The starting design is a nanobody of 116 residues, set against the ribosomal silencing factor RsfS from Candidatus Kinetoplastibacterium. All structures and binding effects here are computed, and none is an experimental finding.

Target sequence: MCIDKLQQNIIEILEDLKSQDIVILDTKSNTILFDKMIITTSSSNRHGRAIATNLYKTKNKLNKSIKIEGVENGDWIIVDLEDIVVHIMQKDYRDLYDLESLWNK

Starting nanobody: EVQLVESGGGLVQAGGSLGLSCSASGLNFSKAAMGWYRQAPGKQREFVARILPYDITDYADTVKGRFTISRDNAKNTVYLQMNSLKPEDTAVYYCSSKEPKRPEYWGQGTLVTVSS

The two are predicted to dock like this:
Amino acid sequence: MCIDKLQQNIIEILEDLKSQDIVILDTKSNTILFDKMIITTSSSNRHGRAIATNLYKTKNKLNKSIKIEGVENGDWIIVDLEDIVVHIMQKDYRDLYDLESLWNK
Amino acid sequence: EVQLVESGGGLVQAGGSLGLSCSASGLNFSKAAMGWYRQAPGKQREFVARILPYDITDYADTVKGRFTISRDNAKNTVYLQMNSLKPEDTAVYYCSSKEPKRPEYWGQGTLVTVSS
């Protein structure tokens, strides 16, 4: 599956689950570990976990190995889909850490 | 309440190395954004480095490749390893902490002097 199709599939899941403020960053110039980063806002720990769970349940459809960190807490969950890393964050955490400023050119 | 205590400052010759540490208490350390800032005489305090949960790091352009921030969650301690020091690195170095829904806290600072 090419990265653009993977990105589109991830975006559809995020939109279907009503996550907010989806931002896509091209990270090729900053790291060789992954090509894109997607950041989205969850409304609660439970909402963030639901998003992560749905991404995990579609791993066969996405044909990707998926690693998840932070699901127990739920404040900031990282879903590693190899070429794309998804950050699911509650607003307070997203605003504080400001990950976008780390990867903006 | 939150307390941040820096140590490790001193006098070092240009090209040398120095390690700073900051002990933190009164906060949820593993979820805090921890940082180092510095203030040279007559200048405004400037960002040096920060470390986020998941050990995501961010550096000022002036220190990239020379300084390394790290932390030990078991000891509630954040570190700044400073290599290839230059006289312009002379400053008081401050540890900072940020948590969601709390103000930013600062230590009292530790002086680093780099002689030419």

Numbering runs sequentially along each chain, not by an antibody scheme. In CDR1, the binder's Ala33 rests on target Tyr97, which also hydrogen bonds to the backbone of binder Lys31. In CDR2, Arg50, Leu52 and Pro53 gather around that same tyrosine; Pro53, Tyr54 and Ile56 cover target Trp76; and Asp58 meets target Leu102. From CDR3, Lys98 and Pro100 lie against a target helix bearing Tyr93 and Leu96, and Lys101 pairs with its Asp92.

Each design makes one substitution in the binder and is compared with the incumbent, the best design so far.

Does phenylalanine in place of Asp58 gain or lose affinity relative to the starting design? It is predicted to lose affinity. This CDR2 aspartate lies against target Leu102, which might seem to invite a hydrophobic partner, yet the phenylalanine design has no reliable placement on the target. The position may need a small or acidic side chain.

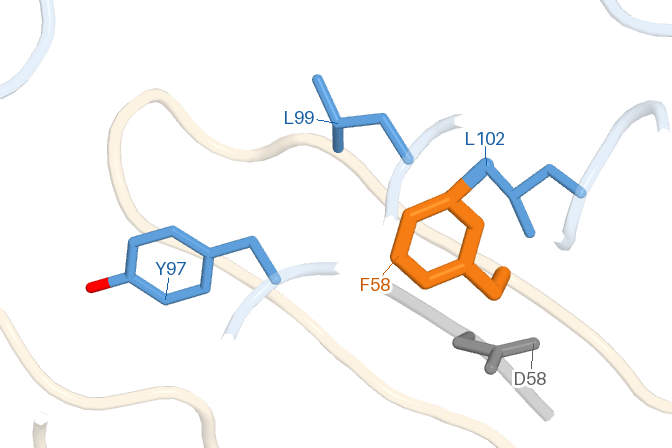
Phenylalanine (orange) in place of Asp58 (gray), with target Tyr97, Leu99 and Leu102 (blue). Throughout, dashed lines are the polar contacts of just the one model drawn; the text goes by what most predictions agree on, which may be fewer bonds.

What does phenylalanine in place of Lys101 do to binding strength? Predicted strength is about the same, so the incumbent stays. The CDR3 lysine forms a salt bridge with target Asp92, whereas the ring merely rests against that residue. Either the charge pair contributes little, as is common for exposed ones, or the new packing makes up for it.

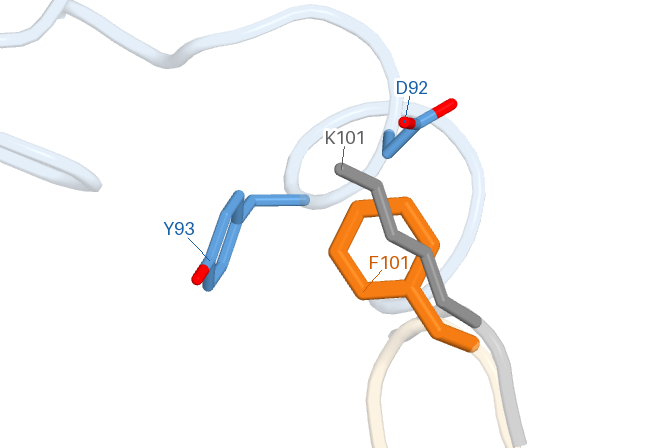
Phenylalanine in place of Lys101, with target Asp92 and Tyr93.

Does isoleucine in place of Tyr54 outperform the incumbent? No, it is predicted to bind far worse. The CDR2 tyrosine lies across target Glu69, Trp76 and Ile78 and hydrogen bonds to the Trp76 backbone. With isoleucine, the binder's position becomes uncertain. A short, branched hydrocarbon probably cannot stand in for a long ring with a polar tip.

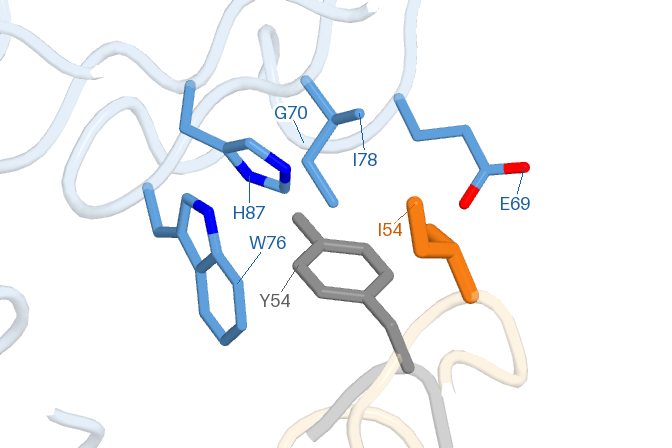
Isoleucine in place of Tyr54, with target Glu69, Gly70, Trp76, Ile78 and His87.

With lysine in place of Asp58, does the binder hold on any differently? Yes, its predicted hold weakens. The aspartate's contact with target Leu102 gives way to a complex that cannot be modelled with confidence. Lysine and phenylalanine are both larger than aspartate and both lack its negative charge, so either size or charge could be responsible.

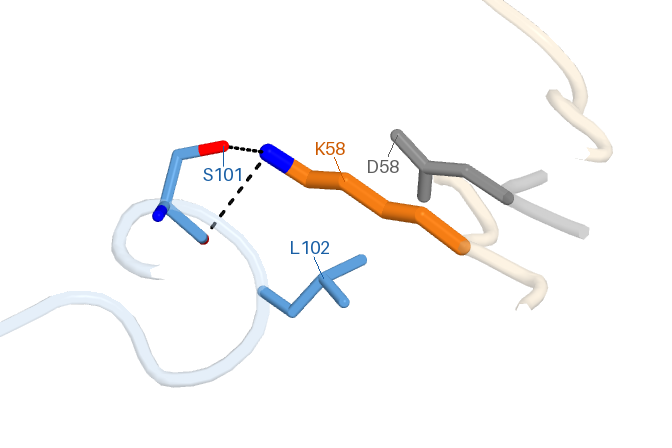
Lysine in place of Asp58, with target Ser101 and Leu102.

Is affinity gained or lost with isoleucine in place of Ala33? It is predicted to rise, and this design becomes the incumbent. In CDR1, alanine reaches only target Tyr97, while isoleucine touches Leu96 as well. The larger side chain probably fills spare room against this hydrophobic patch. The gain comes even though binder Arg50 loses its hydrogen bond to the Tyr97 backbone.

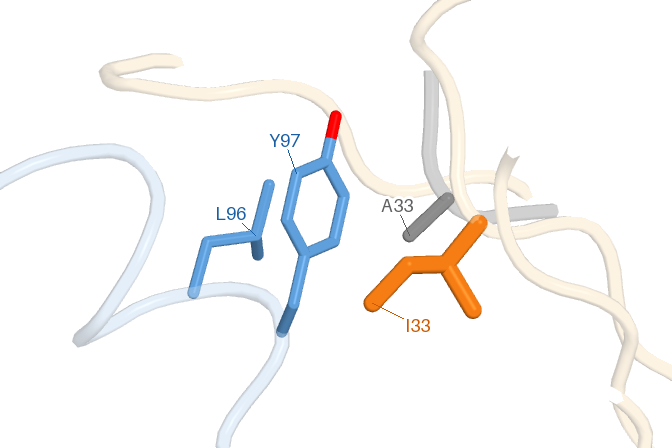
Isoleucine in place of Ala33, with target Leu96 and Tyr97.

How does threonine in place of Tyr54 affect binding strength? Predicted strength falls sharply, and no dependable binding arrangement emerges. Threonine has a hydroxyl, as tyrosine does, but carries it close to the main chain. It is probably too short either to reach the backbone of target Trp76 or to cover Glu69 and Ile78.

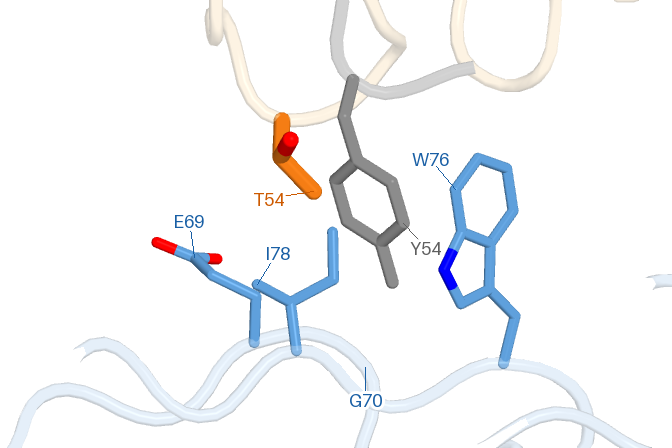
Threonine in place of Tyr54, with target Glu69, Gly70, Trp76 and Ile78.

Does proline in place of the binder's Arg102 beat the incumbent? Yes, it is predicted to bind better and is carried forward alongside Ile33. Neither side chain at this CDR3 position makes a lasting contact with the target, and neighbouring Lys101 actually loses its packing and salt bridge with target Asp92. The contacts do not explain the gain, although proline may stiffen the loop in a useful shape.

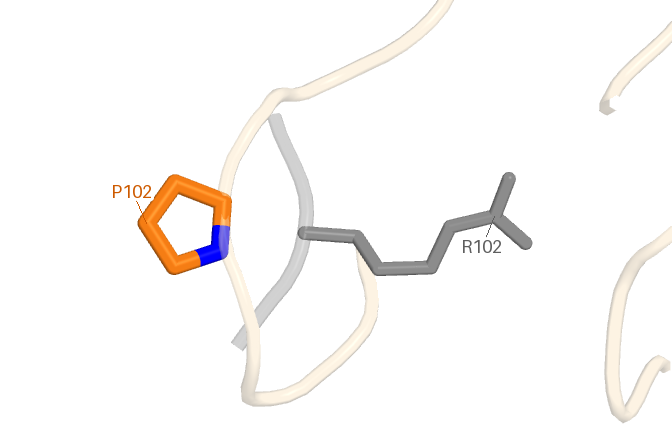
Proline in place of the binder's Arg102, with no target residue near enough to be drawn.

If we put phenylalanine in place of Tyr54, does the grip change? Yes, it is predicted to be far weaker. The ring still lies on target Glu69, Trp76 and Ile78, but the hydrogen bond to the Trp76 backbone is gone. Since the two side chains differ only by a hydroxyl, this strongly suggests that the bond matters and that packing alone is not enough.

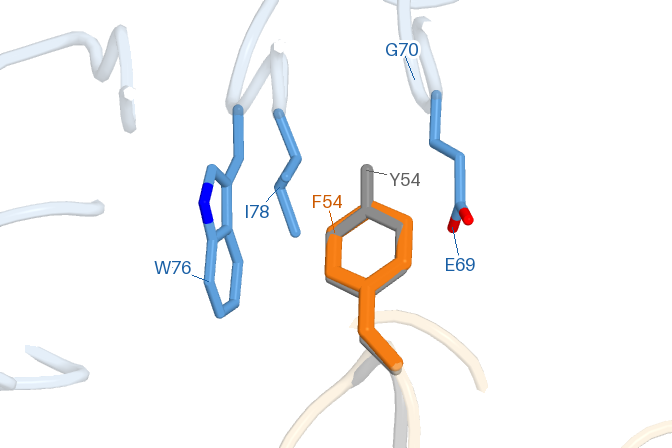
Phenylalanine in place of Tyr54, with target Glu69, Gly70, Trp76 and Ile78.

Would histidine in place of Tyr54 raise or lower affinity? It lowers predicted affinity. Histidine keeps the tyrosine's packing and the bond to the target's Trp76 backbone, and adds a hydrogen bond to Glu69, while binder Leu52 gains contact with Trp76. Keeping the backbone bond may be why the loss is milder than with phenylalanine. The contacts do not account for the loss itself, though a smaller, more polar ring may fit less well.

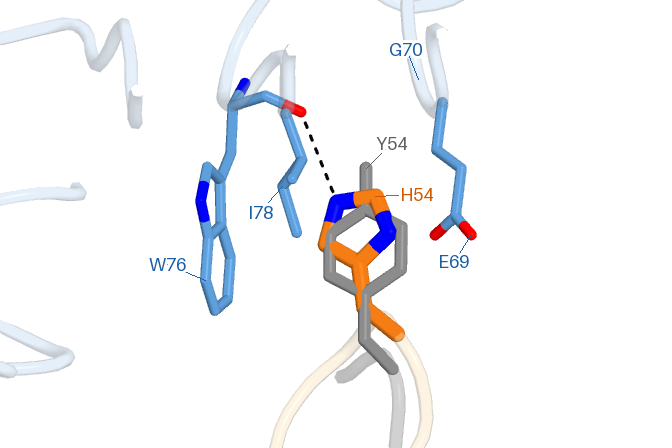
Histidine in place of Tyr54, with target Glu69, Gly70, Trp76 and Ile78.

What is the impact of tryptophan in place of Tyr59? Predicted binding strength is essentially unaffected, and the substitution is not kept. This CDR2 tyrosine only grazes target Lys105. Tryptophan forms a hydrogen bond to that lysine, but through its backbone, so the larger ring seems to contribute little at this edge of the interface.

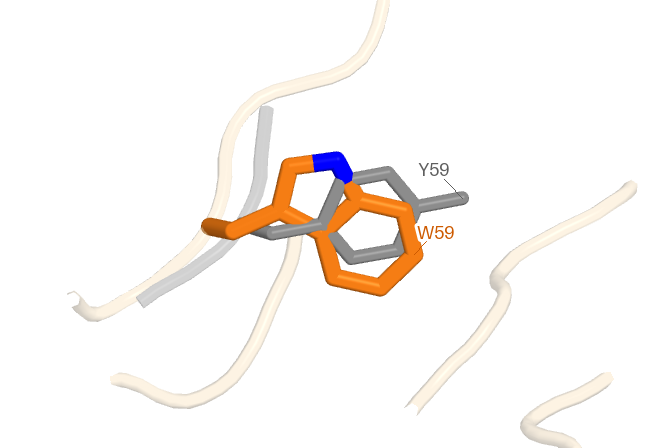
Tryptophan in place of Tyr59, with no target residue close enough to appear.

Does isoleucine in place of Arg50 do better than the incumbent? No, it does far worse in the prediction, and the binder has no convincing placement. In the incumbent, this CDR2 arginine just brushes target Leu102, so its direct contacts do not explain such a loss. It may support neighbouring binder residues or contribute through its charge.

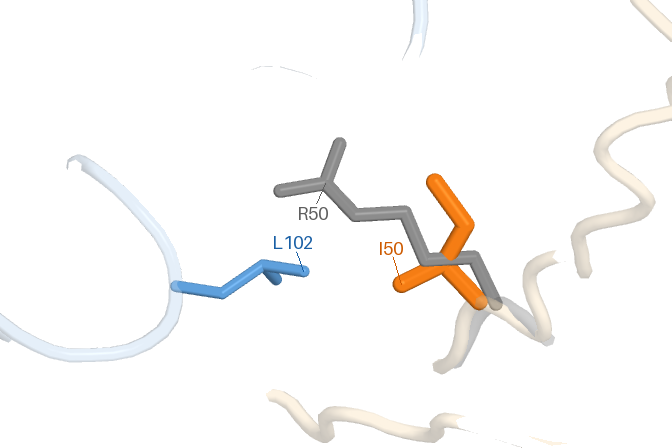
Isoleucine in place of Arg50, laid onto the earlier design's pose, with target Leu102.

Does tryptophan in place of Tyr54 alter the binder's hold? Yes, the predicted hold is much poorer, and the model cannot settle on a complex. Tryptophan is aromatic and can donate a hydrogen bond, but it is wider than tyrosine and its donor points elsewhere. It probably cannot both fit over target Glu69, Trp76 and Ile78 and meet the Trp76 backbone.

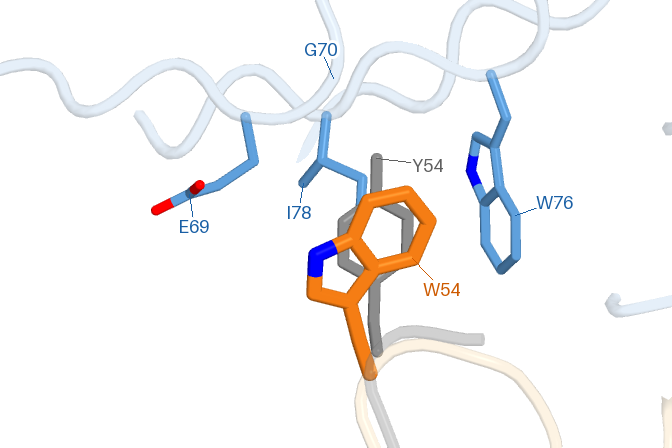
Tryptophan in place of Tyr54, with target Glu69, Gly70, Trp76 and Ile78.

Does the design with glutamine in place of Leu52 gain or lose affinity? It suffers a large predicted loss. In the incumbent, this CDR2 leucine spans target Tyr97 and Leu102, whereas glutamine touches only Tyr97. The likely costs are the lost packing and a polar amide left among hydrophobic side chains.

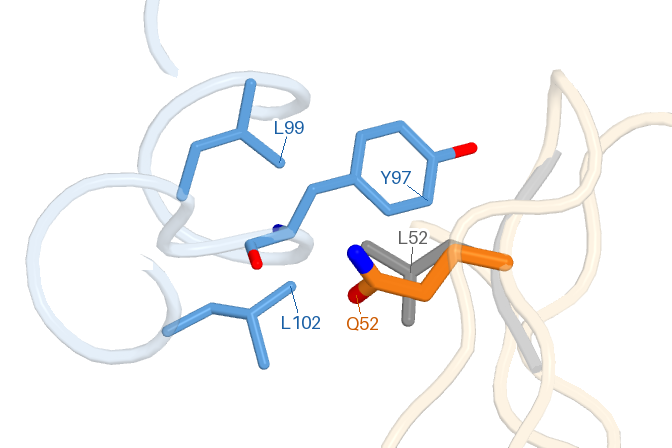
Glutamine in place of Leu52, with target Tyr97, Leu99 and Leu102.

What does phenylalanine in place of Asp58 do to binding strength now that Ile33 and Pro102 are present? Predicted strength drops steeply, again without a trustworthy placement. In this incumbent, the aspartate lies against target Leu102 and Lys105 and forms a salt bridge with the lysine. Phenylalanine cannot supply that pairing, which may be why the penalty is larger than before.

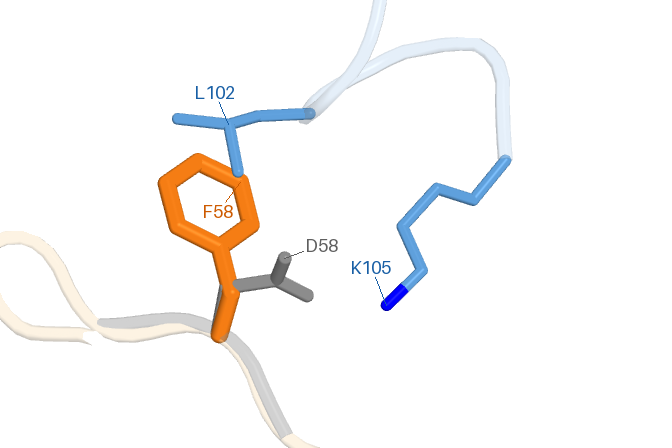
Phenylalanine in place of Asp58, laid onto the earlier design's pose, with target Leu102 and Lys105.

Does valine in place of Pro100 outperform the incumbent? Yes, it is predicted to bind better and becomes the new incumbent. The CDR3 proline touches target Asp92, Tyr93 and Leu96, and valine keeps only Asp92 and Tyr93. Binder Leu52 also loses contact with target Leu102, and the framework's Lys64 comes near the like charge of target Lys105. None of this explains a gain; releasing proline's constraint on the backbone may let the loop sit more comfortably.

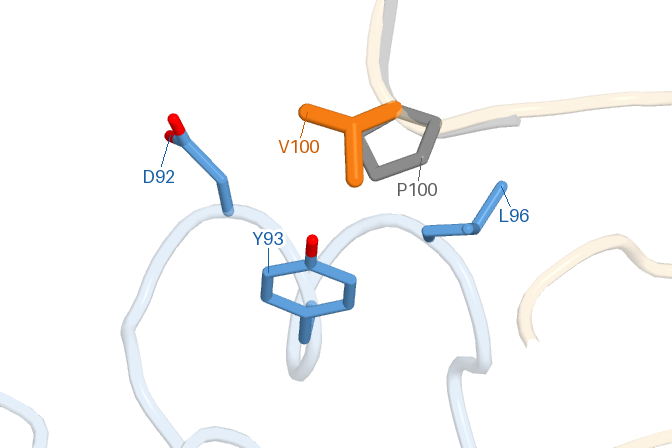
Valine in place of Pro100, with target Asp92, Tyr93 and Leu96.

With alanine in place of Pro53, is the target held any differently? Yes, less firmly, according to the prediction. Alanine touches target Trp76 and Tyr97 just as proline does, and binder Lys31 gains a hydrogen bond to target Asn73. However, binder Tyr54 loses its contact with target Glu69. The rigid proline may help by keeping CDR2 in shape and its neighbour in position.

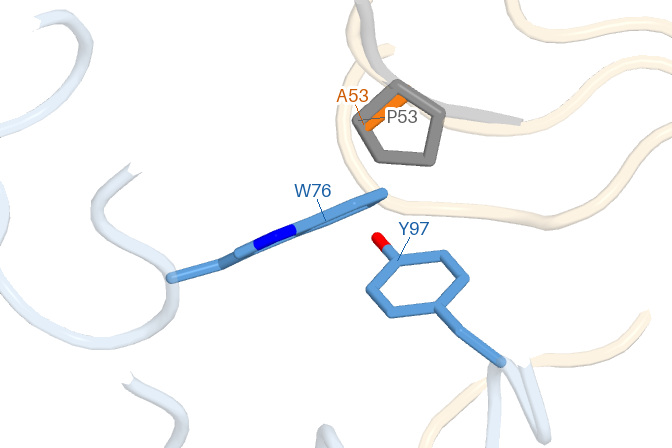
Alanine in place of Pro53, with target Trp76 and Tyr97.

Does isoleucine in place of Tyr54 gain or lose affinity in the incumbent that carries Val100? Predicted affinity falls a long way. This time the complex can be modelled, with isoleucine resting on target Trp76 and Ile78 but missing both Glu69 and the hydrogen bond to the Trp76 backbone. As with phenylalanine, hydrophobic contact alone appears insufficient.

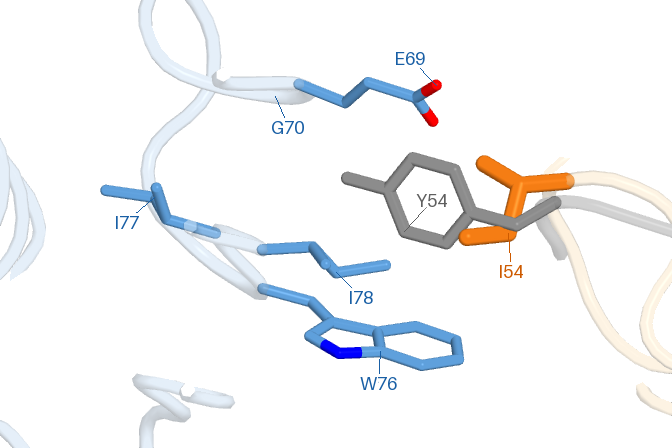
Isoleucine in place of Tyr54, with target Glu69, Gly70, Trp76, Ile77 and Ile78.

How does binding strength respond to asparagine in place of Tyr54? It is predicted to decrease greatly, with no secure placement of the binder. Asparagine can donate a hydrogen bond, but it probably lacks the reach to bond with the target's Trp76 backbone, and it has no ring to spread over Glu69, Trp76 and Ile78.

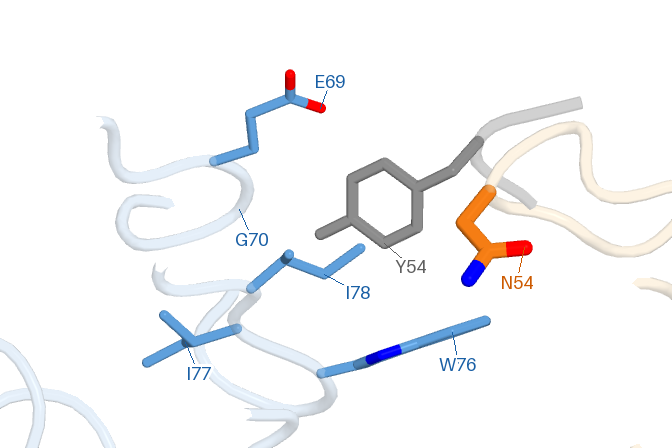
Asparagine in place of Tyr54, laid onto the earlier design's pose, with target Glu69, Gly70, Trp76, Ile77 and Ile78.

The best design overall carries isoleucine in place of Ala33, valine in place of Pro100 and proline in place of Arg102. It is predicted to bind far better than the starting design, and its interface is modelled with confidence.

Final nanobody: EVQLVESGGGLVQAGGSLGLSCSASGLNFSKAIMGWYRQAPGKQREFVARILPYDITDYADTVKGRFTISRDNAKNTVYLQMNSLKPEDTAVYYCSSKEVKPPEYWGQGTLVTVSS

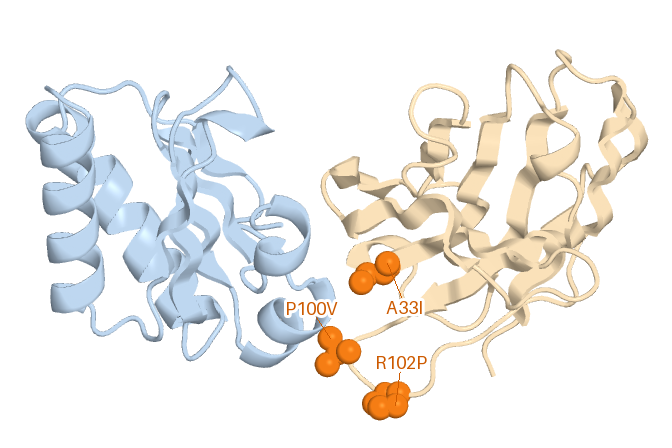
The whole final complex, with the target in pale blue, the binder in pale orange and the side chains that differ from the start as orange spheres.

Against this target, the predictions favor tyrosine at binder position 54, where one side chain covers target Glu69, Trp76 and Ile78 and bonds to the Trp76 backbone. Every replacement tried fares worse, histidine least so. They also favor a hydrophobic cluster around target Tyr97, made of isoleucine at binder position 33, which reaches Leu96 too, leucine at 52 and proline at 53. Position 58 does best with aspartate, which rests on target Leu102 and pairs with Lys105. Binder Arg50 is worth keeping despite its sparse contacts.

In CDR3, the predictions prefer valine at 100, against target Asp92 and Tyr93, and proline at 102, possibly for the shape they give the loop. Binder positions 59 and 101 tolerate the aromatic substitutions tried, without benefit. The changes to avoid are replacing Tyr54, putting a polar side chain at 52, loosening position 53, giving up Arg50 for a hydrophobic residue, and placing a bulky or positive side chain at 58.